# A nanobody against an archaeal DUF4258 protein, substitution by substitution

Let's begin with a lysine. It sits on a strand of our target, a DUF4258 domain-containing protein from Archaea, and offers a positive charge in a site that also includes leucines on a helix and the chain's N-terminus.

Here is the target: MQCEFQPSKHAKSQMVLRGISKREVLDCILKGAKRLQGKKVIGIFGKLEVVFWKRPCHYYIITTYWR

And here is the starting nanobody: DVQLVESGGGLVQPGGSLRLSCAYSGSTSSIFWIDWYRQAPGKERELVAGIPSSVYSSADSTNYADSVKGRFTISRDSAKNTVYLQMNSLKPEDTAVYYCNANQLRGLSIYHYWGQGTQVTVSS

Predicted complex (target, then binder):
């Protein structure tokens, strides 16, 4: 079953402002080291950080930025 | 596609232990997260524990439902394509069908796969 990938309004703006592609966010989720902070997941791959909620078949991107 | 097979369920007394296995096969190279869920009769399927399959994953990156923290441990053996759920100090309220669920990235889309489940019964 294909799952929902949903950047927040804030995350979409940060992706444009900082030149971050959907591919780079997904690569961070796939390959990055992942840590929990409360209900949030922090993914880090290279210099990219992605903050997201992982729910059943729903990936909500809260923010992303270059470290 | 990805296939998931759960095993290790059974009947156990309160206070006992079980270890569940989730073997995954098929096109598995981009599986990045595996969860255990459970569903008791008449209840919604609920998350029990989850583990990322990234290079940097650790025990600190795993998550657990509050009701199982300190009693259940999720782990993986990437060489065997298997994720485990060690269940200790089992209680009657842990009685459920346990399912594993794999999350896979294919192209720019995330896909979700379920196993058929394994029954765990905790009873005197």

Numbering runs sequentially along each chain, with no antibody scheme. Every structure and every effect on binding you will meet is a computational prediction, not a measurement.

That lysine is the target's Lys54, and it starts out paired with the nanobody's Asp35. Nearby, the nanobody's CDR3 stretches from the target's helix to its N-terminus. Each round alters the best design so far, the template, which is replaced only when a variant outperforms it.

## Round 1: L105Q

L105Q, in CDR3, is predicted to impair binding. The leucine rests against the target's Leu26 and Leu30, whereas glutamine keeps only Leu30. A polar amide is probably a poor partner for this greasy stretch of helix.

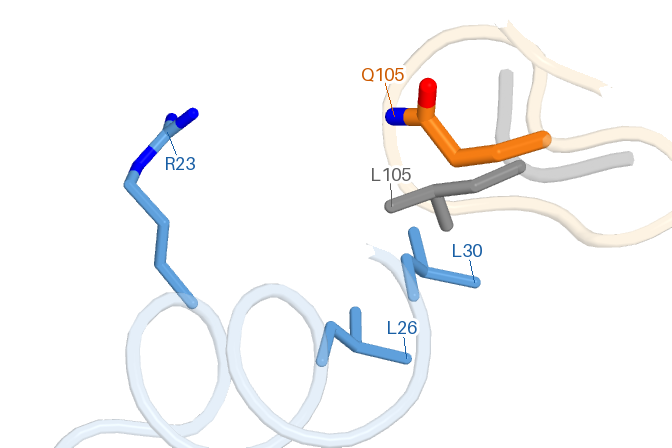
L105Q beside target Arg23, Leu26 and Leu30, with the old side chain gray, the new one orange and target residues blue. Dashes in these pictures mark polar contacts in a single prediction; some don't hold up in repeat predictions, and the text doesn't count them.

## Round 2: L105F+S109H

With L105F+S109H, both in CDR3, predicted affinity is lower. Phenylalanine adds target Ile29 to the leucine's contacts, and histidine keeps serine's hydrogen bond to target Gln2. But the nanobody's Ile110 loses target Leu26, so the added bulk may unsettle the loop. We can't yet separate the substitutions.

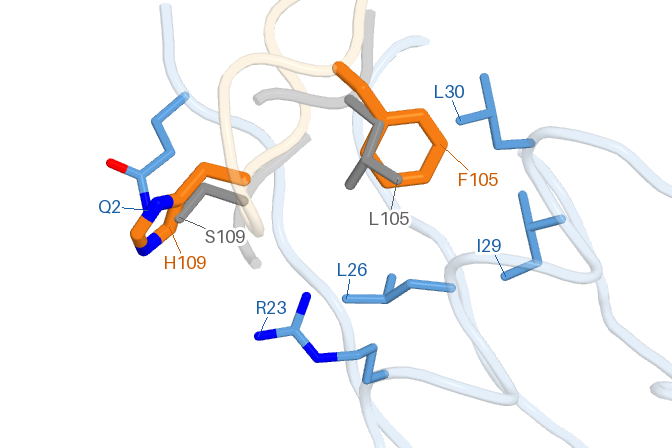
L105F+S109H with target Gln2, Arg23, Leu26, Ile29 and Leu30.

## Round 3: P52K

P52K, in CDR2, is predicted to destabilize the complex severely. Proline lies against target Lys34, while the variant finds no reliable binding position. Repulsion between lysines is plausible, as is the loss of proline's rigidity.

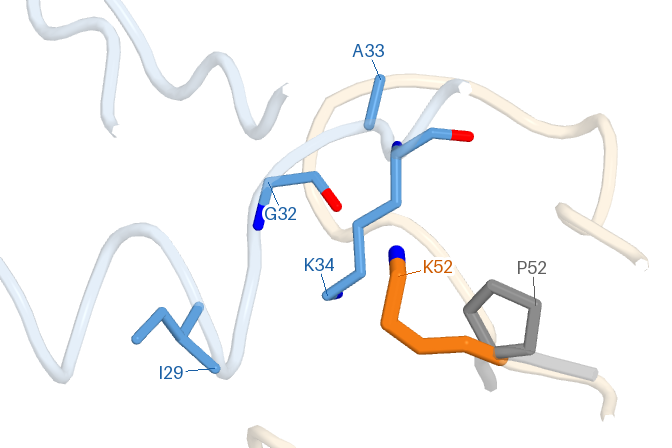
P52K, laid onto the template's pose, near target Ile29, Gly32, Ala33 and Lys34.

## Round 4: L105N

L105N is expected to reduce affinity sharply, and no trustworthy complex emerges. Asparagine is polar like glutamine but shorter, so it may be even less able to replace leucine against the target's Leu26 and Leu30.

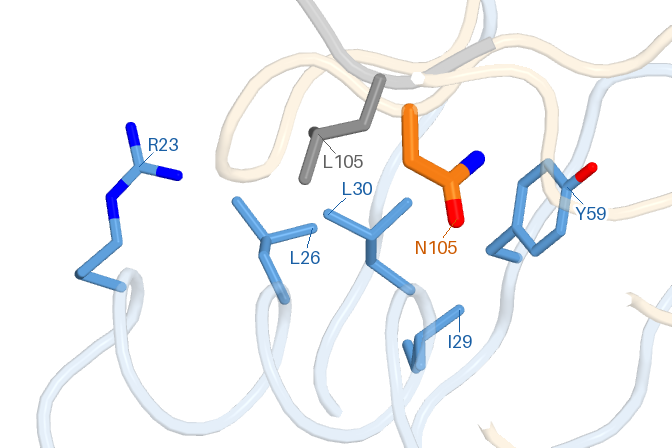
L105N, overlaid on the template's pose, with target Arg23, Leu26, Ile29, Leu30 and Tyr59.

## Round 5: P52W

Predicted affinity is lower with P52W. Tryptophan retains target Lys34 and reaches Leu36 and Val41 too, but the nanobody's Phe32 comes away from target Ile29 and Tyr59. The large ring seems to gain its contacts at the expense of CDR1.

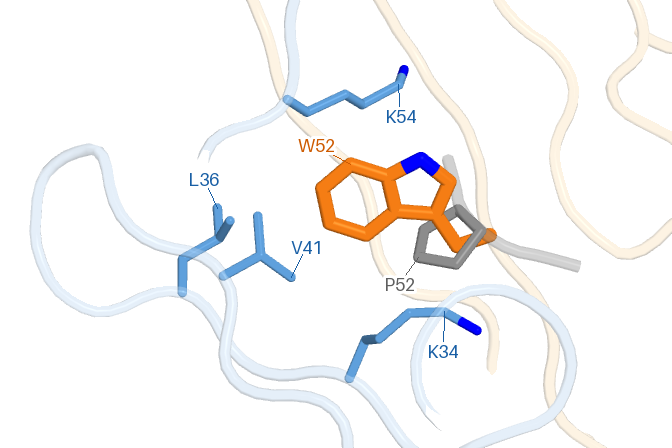
P52W among target Lys34, Leu36, Val41 and Lys54.

## Round 6: D35Q+I110Y

D35Q+I110Y is predicted to impair binding severely, leaving no dependable pose. In CDR1, glutamine lacks the charge that Asp35 offers target Lys54. In CDR3, tyrosine must fit where isoleucine nestles among target Cys3, Leu26 and Tyr59. Either change could be responsible.

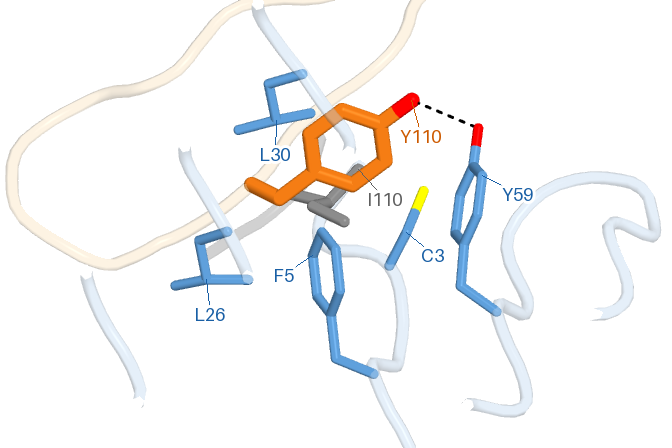
I110Y with target Cys3, Phe5, Leu26, Leu30 and Tyr59.

## Round 7: N103I

N103I, in CDR3, is predicted to destabilize the complex. Asparagine hydrogen-bonds to the target's Lys54 and Tyr59. Isoleucine only grazes them and Leu30, apparently giving up polar bonds for very little packing.

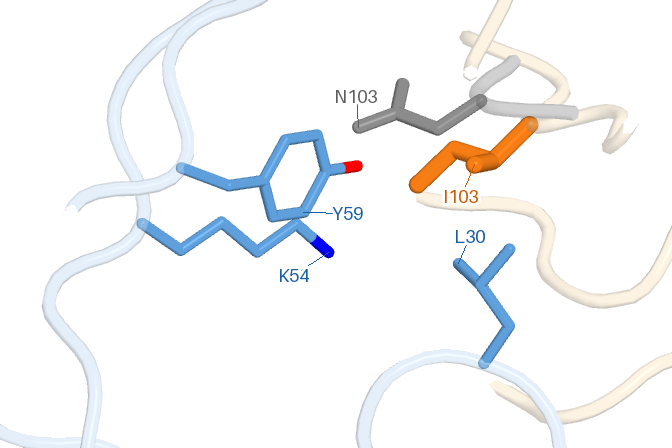
N103I facing target Leu30, Lys54 and Tyr59.

## Round 8: F32Y

F32Y, in CDR1, is expected to enhance affinity, and it becomes the template. Phenylalanine touches target Ile29, Leu30 and Tyr59, while tyrosine sits against Leu30 and Lys31. The nanobody shifts, its framework Leu47 meeting target Leu36 and its Asn63 bonding to the backbone of target Lys34. The hydroxyl has no evident hydrogen-bond partner on the target, so the benefit may lie in this reseating.

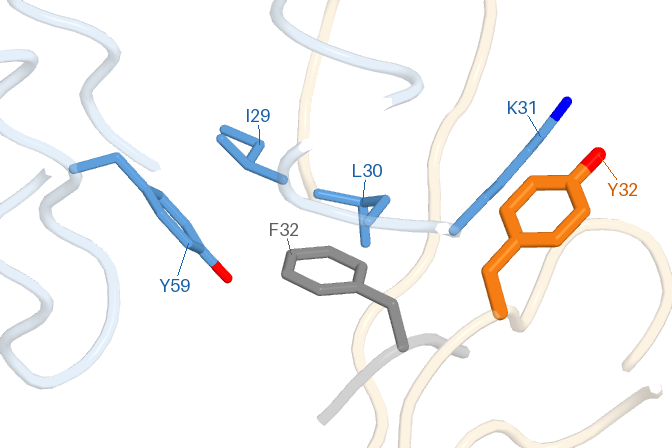
F32Y alongside target Ile29, Leu30, Lys31 and Tyr59.

## Round 9: Q104L+H112E

Q104L+H112E, in CDR3, is predicted to improve binding, and both substitutions join Tyr32 in the template. Glutamate preserves histidine's contacts with target Met1, Cys3, Cys57 and Tyr59, and adds a salt bridge to Lys54. The nanobody's Tyr37 now bonds to that lysine as well. Position 104 merely brushes target Leu30, before and after. The salt bridge is a tempting explanation, but this round tests only the pair.

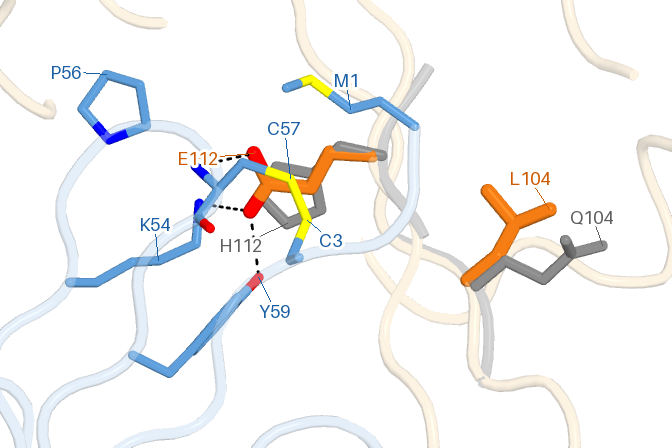
Q104L+H112E with target Met1, Cys3, Lys54, Pro56, Cys57 and Tyr59.

## Round 10: S29Y

For S29Y, in CDR1, predicted affinity is lower. Neither serine nor tyrosine makes lasting contact with the target, so the interface offers no explanation.

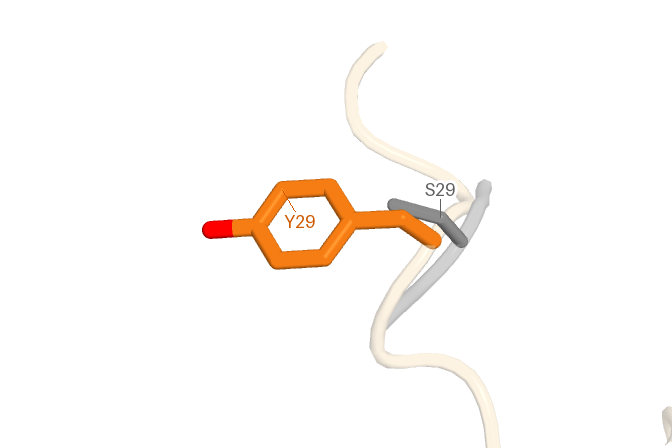
S29Y, with no target residue near enough to draw.

## Round 11: S58G

S58G, in CDR2, leaves predicted affinity essentially unchanged, and we keep the serine. Neither residue consistently touches the target, which fits the indifference.

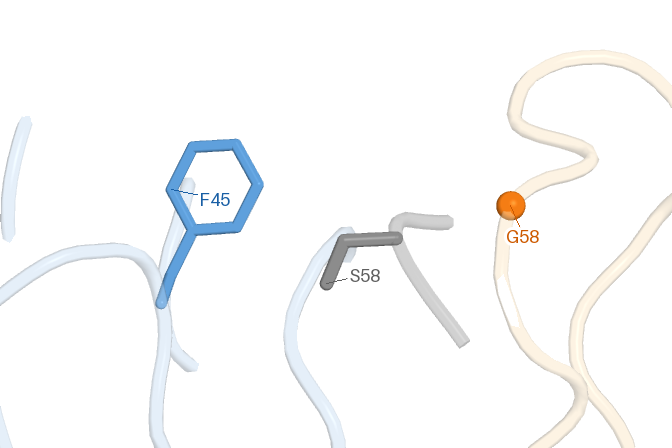
S58G and target Phe45.

## Round 12: Y113R

Y113R, in CDR3, makes little difference to predicted binding and is not adopted. Tyrosine only skims target Met1, and arginine has no stable partner. Some neighboring hydrogen bonds disappear, including the backbone link from the nanobody's Glu112 to Met1, at no clear cost.

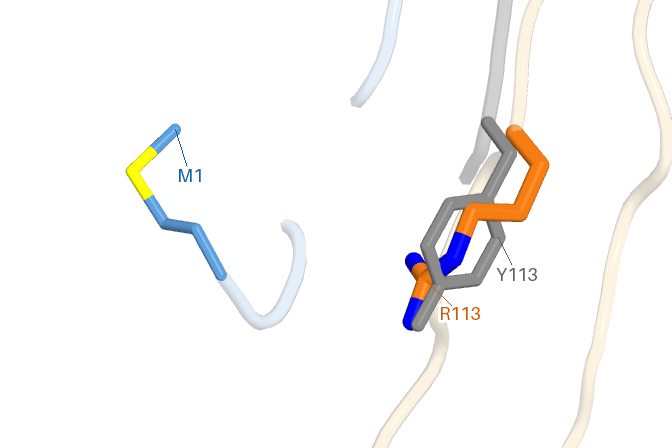
Y113R near target Met1.

## Round 13: I110M

I110M is expected to reduce affinity. Methionine keeps the backbone bond to target Cys3 and reaches Phe5, but gives up packing against Cys3 and Leu30. The nanobody's Asp35 also loses its salt bridge. Compact, branched isoleucine probably seats the loop better than a longer, flexible chain.

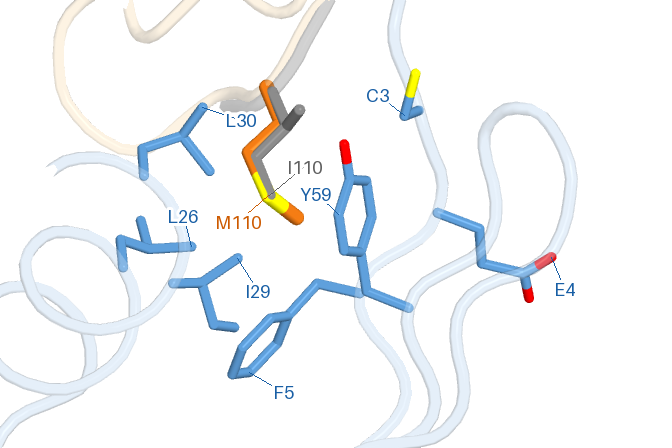
I110M among target Cys3, Glu4, Phe5, Leu26, Ile29, Leu30 and Tyr59.

## Round 14: S29Y+S30G

S29Y+S30G is predicted to destabilize the complex. Both CDR1 positions remain out of steady contact, although the nanobody's Trp33 newly engages target Leu30. The contacts don't account for the decline, and S29Y is unfavorable even alone.

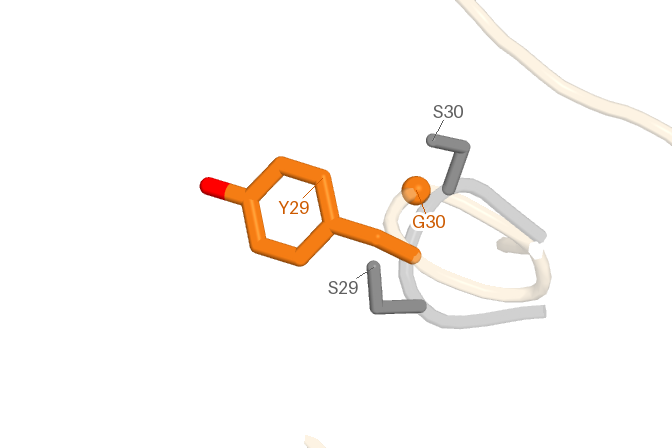
S29Y+S30G, with no target residue in drawing range.

## Round 15: Y32F

The reversion Y32F is predicted to impair binding. Phenylalanine holds target Leu30 but loses Lys31, and the backbone of the nanobody's Gly107 and Leu108 lets go of target Arg23 and Lys22. As in round 8, tyrosine appears to influence how the wider interface sits.

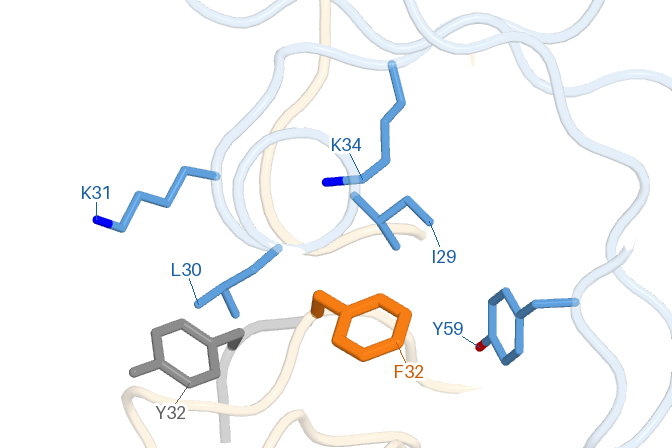
Y32F with target Ile29, Leu30, Lys31, Lys34 and Tyr59.

## Round 16: S29Y+P52T

With S29Y+P52T, predicted affinity is about the same, so the template stands. Pro52 no longer contacts the target steadily in this template, whereas threonine touches target Lys31 and hydrogen-bonds to Lys34. Tyr29 remains unengaged, and the nanobody's Tyr32 loses target Leu30. Threonine may offset the cost of S29Y, but we don't see it alone.

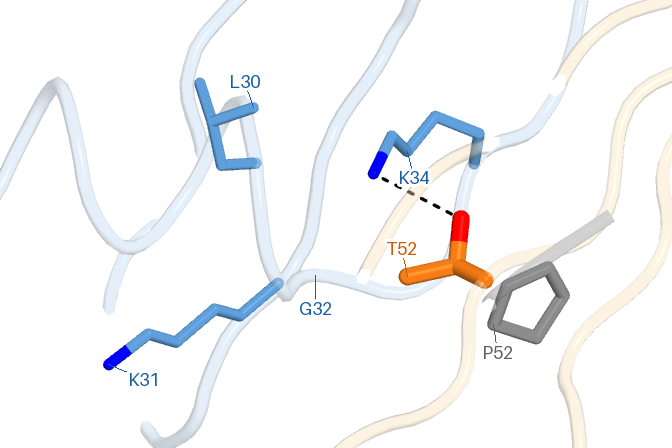
P52T beside target Leu30, Lys31, Gly32 and Lys34.

## Round 17: S29Y+I34V

S29Y+I34V, in CDR1, is expected to reduce affinity. Neither position binds the target directly, yet the pose moves, and the nanobody's Tyr37 and Leu47 lose target Lys54 and Leu36, respectively. Valine might alter the loop's internal support, though S29Y could suffice to explain the drop.

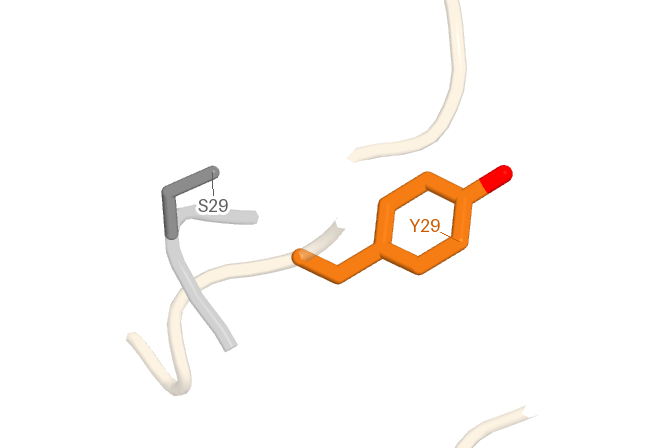
S29Y, with the old binder laid onto the new pose and no target residue close enough to show.

## Round 18: L105F

On its own, L105F gives lower predicted affinity. Leucine here contacts target Leu26, and phenylalanine adds Leu30 and Lys31. The extra contacts don't explain the loss; perhaps a rigid ring fits this helix less comfortably.

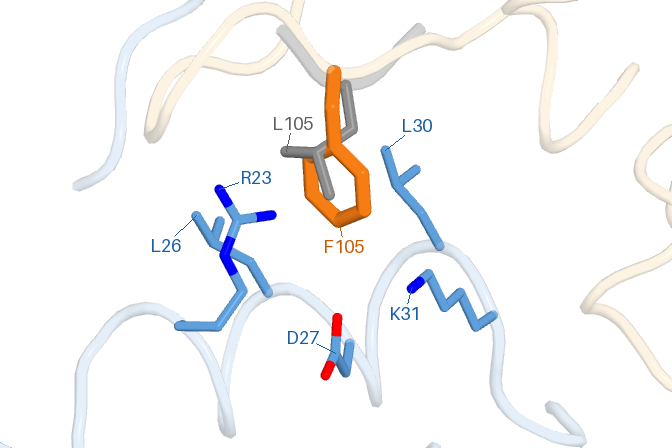
L105F against target Arg23, Leu26, Asp27, Leu30 and Lys31.

## Round 19: S58G+L104Q

S58G+L104Q is predicted to destabilize the complex. Position 58 stays unengaged, glutamine loses leucine's faint touch on target Leu30, and the salt bridge from the nanobody's Asp35 to target Lys54 disappears. Since S58G alone is neutral, Leu104 probably contributes, perhaps by shaping CDR3.

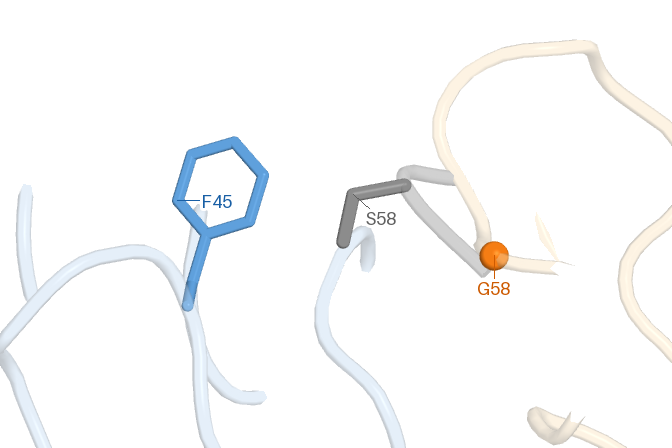
S58G shown with target Phe45.

## What this target wants

Our best design comes from round 9 and carries F32Y+Q104L+H112E. Its predicted binding is far better than the starting nanobody's, with a confidently modelled interface.

Its sequence is: DVQLVESGGGLVQPGGSLRLSCAYSGSTSSIYWIDWYRQAPGKERELVAGIPSSVYSSADSTNYADSVKGRFTISRDSAKNTVYLQMNSLKPEDTAVYYCNANLLRGLSIYEYWGQGTQVTVSS

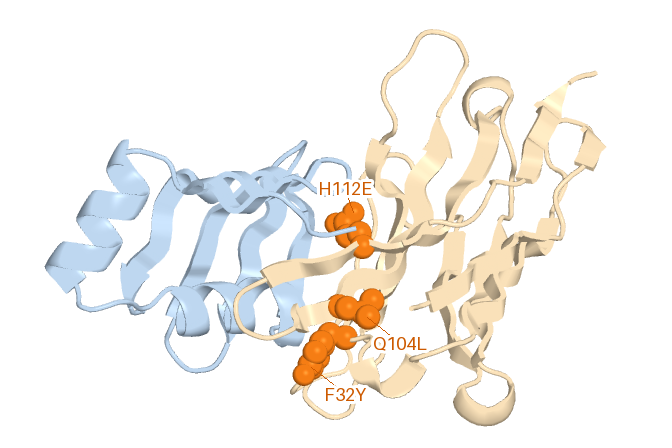
The final complex, with the target pale blue, the binder pale orange and the side chains changed from the start as orange spheres.

So we return to the target's Lys54. The predictions favor surrounding it with acidic and polar partners: the nanobody's Asp35 and Glu112 form salt bridges, while its Tyr37, Asn101 and Asn103 supply hydrogen bonds.

Against the target's helix, around Leu26 and Leu30, they favor medium-sized aliphatic side chains, leucine at nanobody position 105 and isoleucine at 110. Tyrosine at 32 covers the helix near target Lys31, and leucine at 104 seems to help indirectly. The CDR3 backbone holds target Met1, Cys3, Lys22 and Arg23, while the framework's Leu47 and Asn63 meet the strand at target Leu36.

On the nanobody, the predictions argue against amides or phenylalanine at 105, isoleucine at 103, methionine at 110, lysine or tryptophan at 52, and tyrosine at 29. They favor side chains that fit without disturbing their neighbors, even over larger ones that touch more of the target.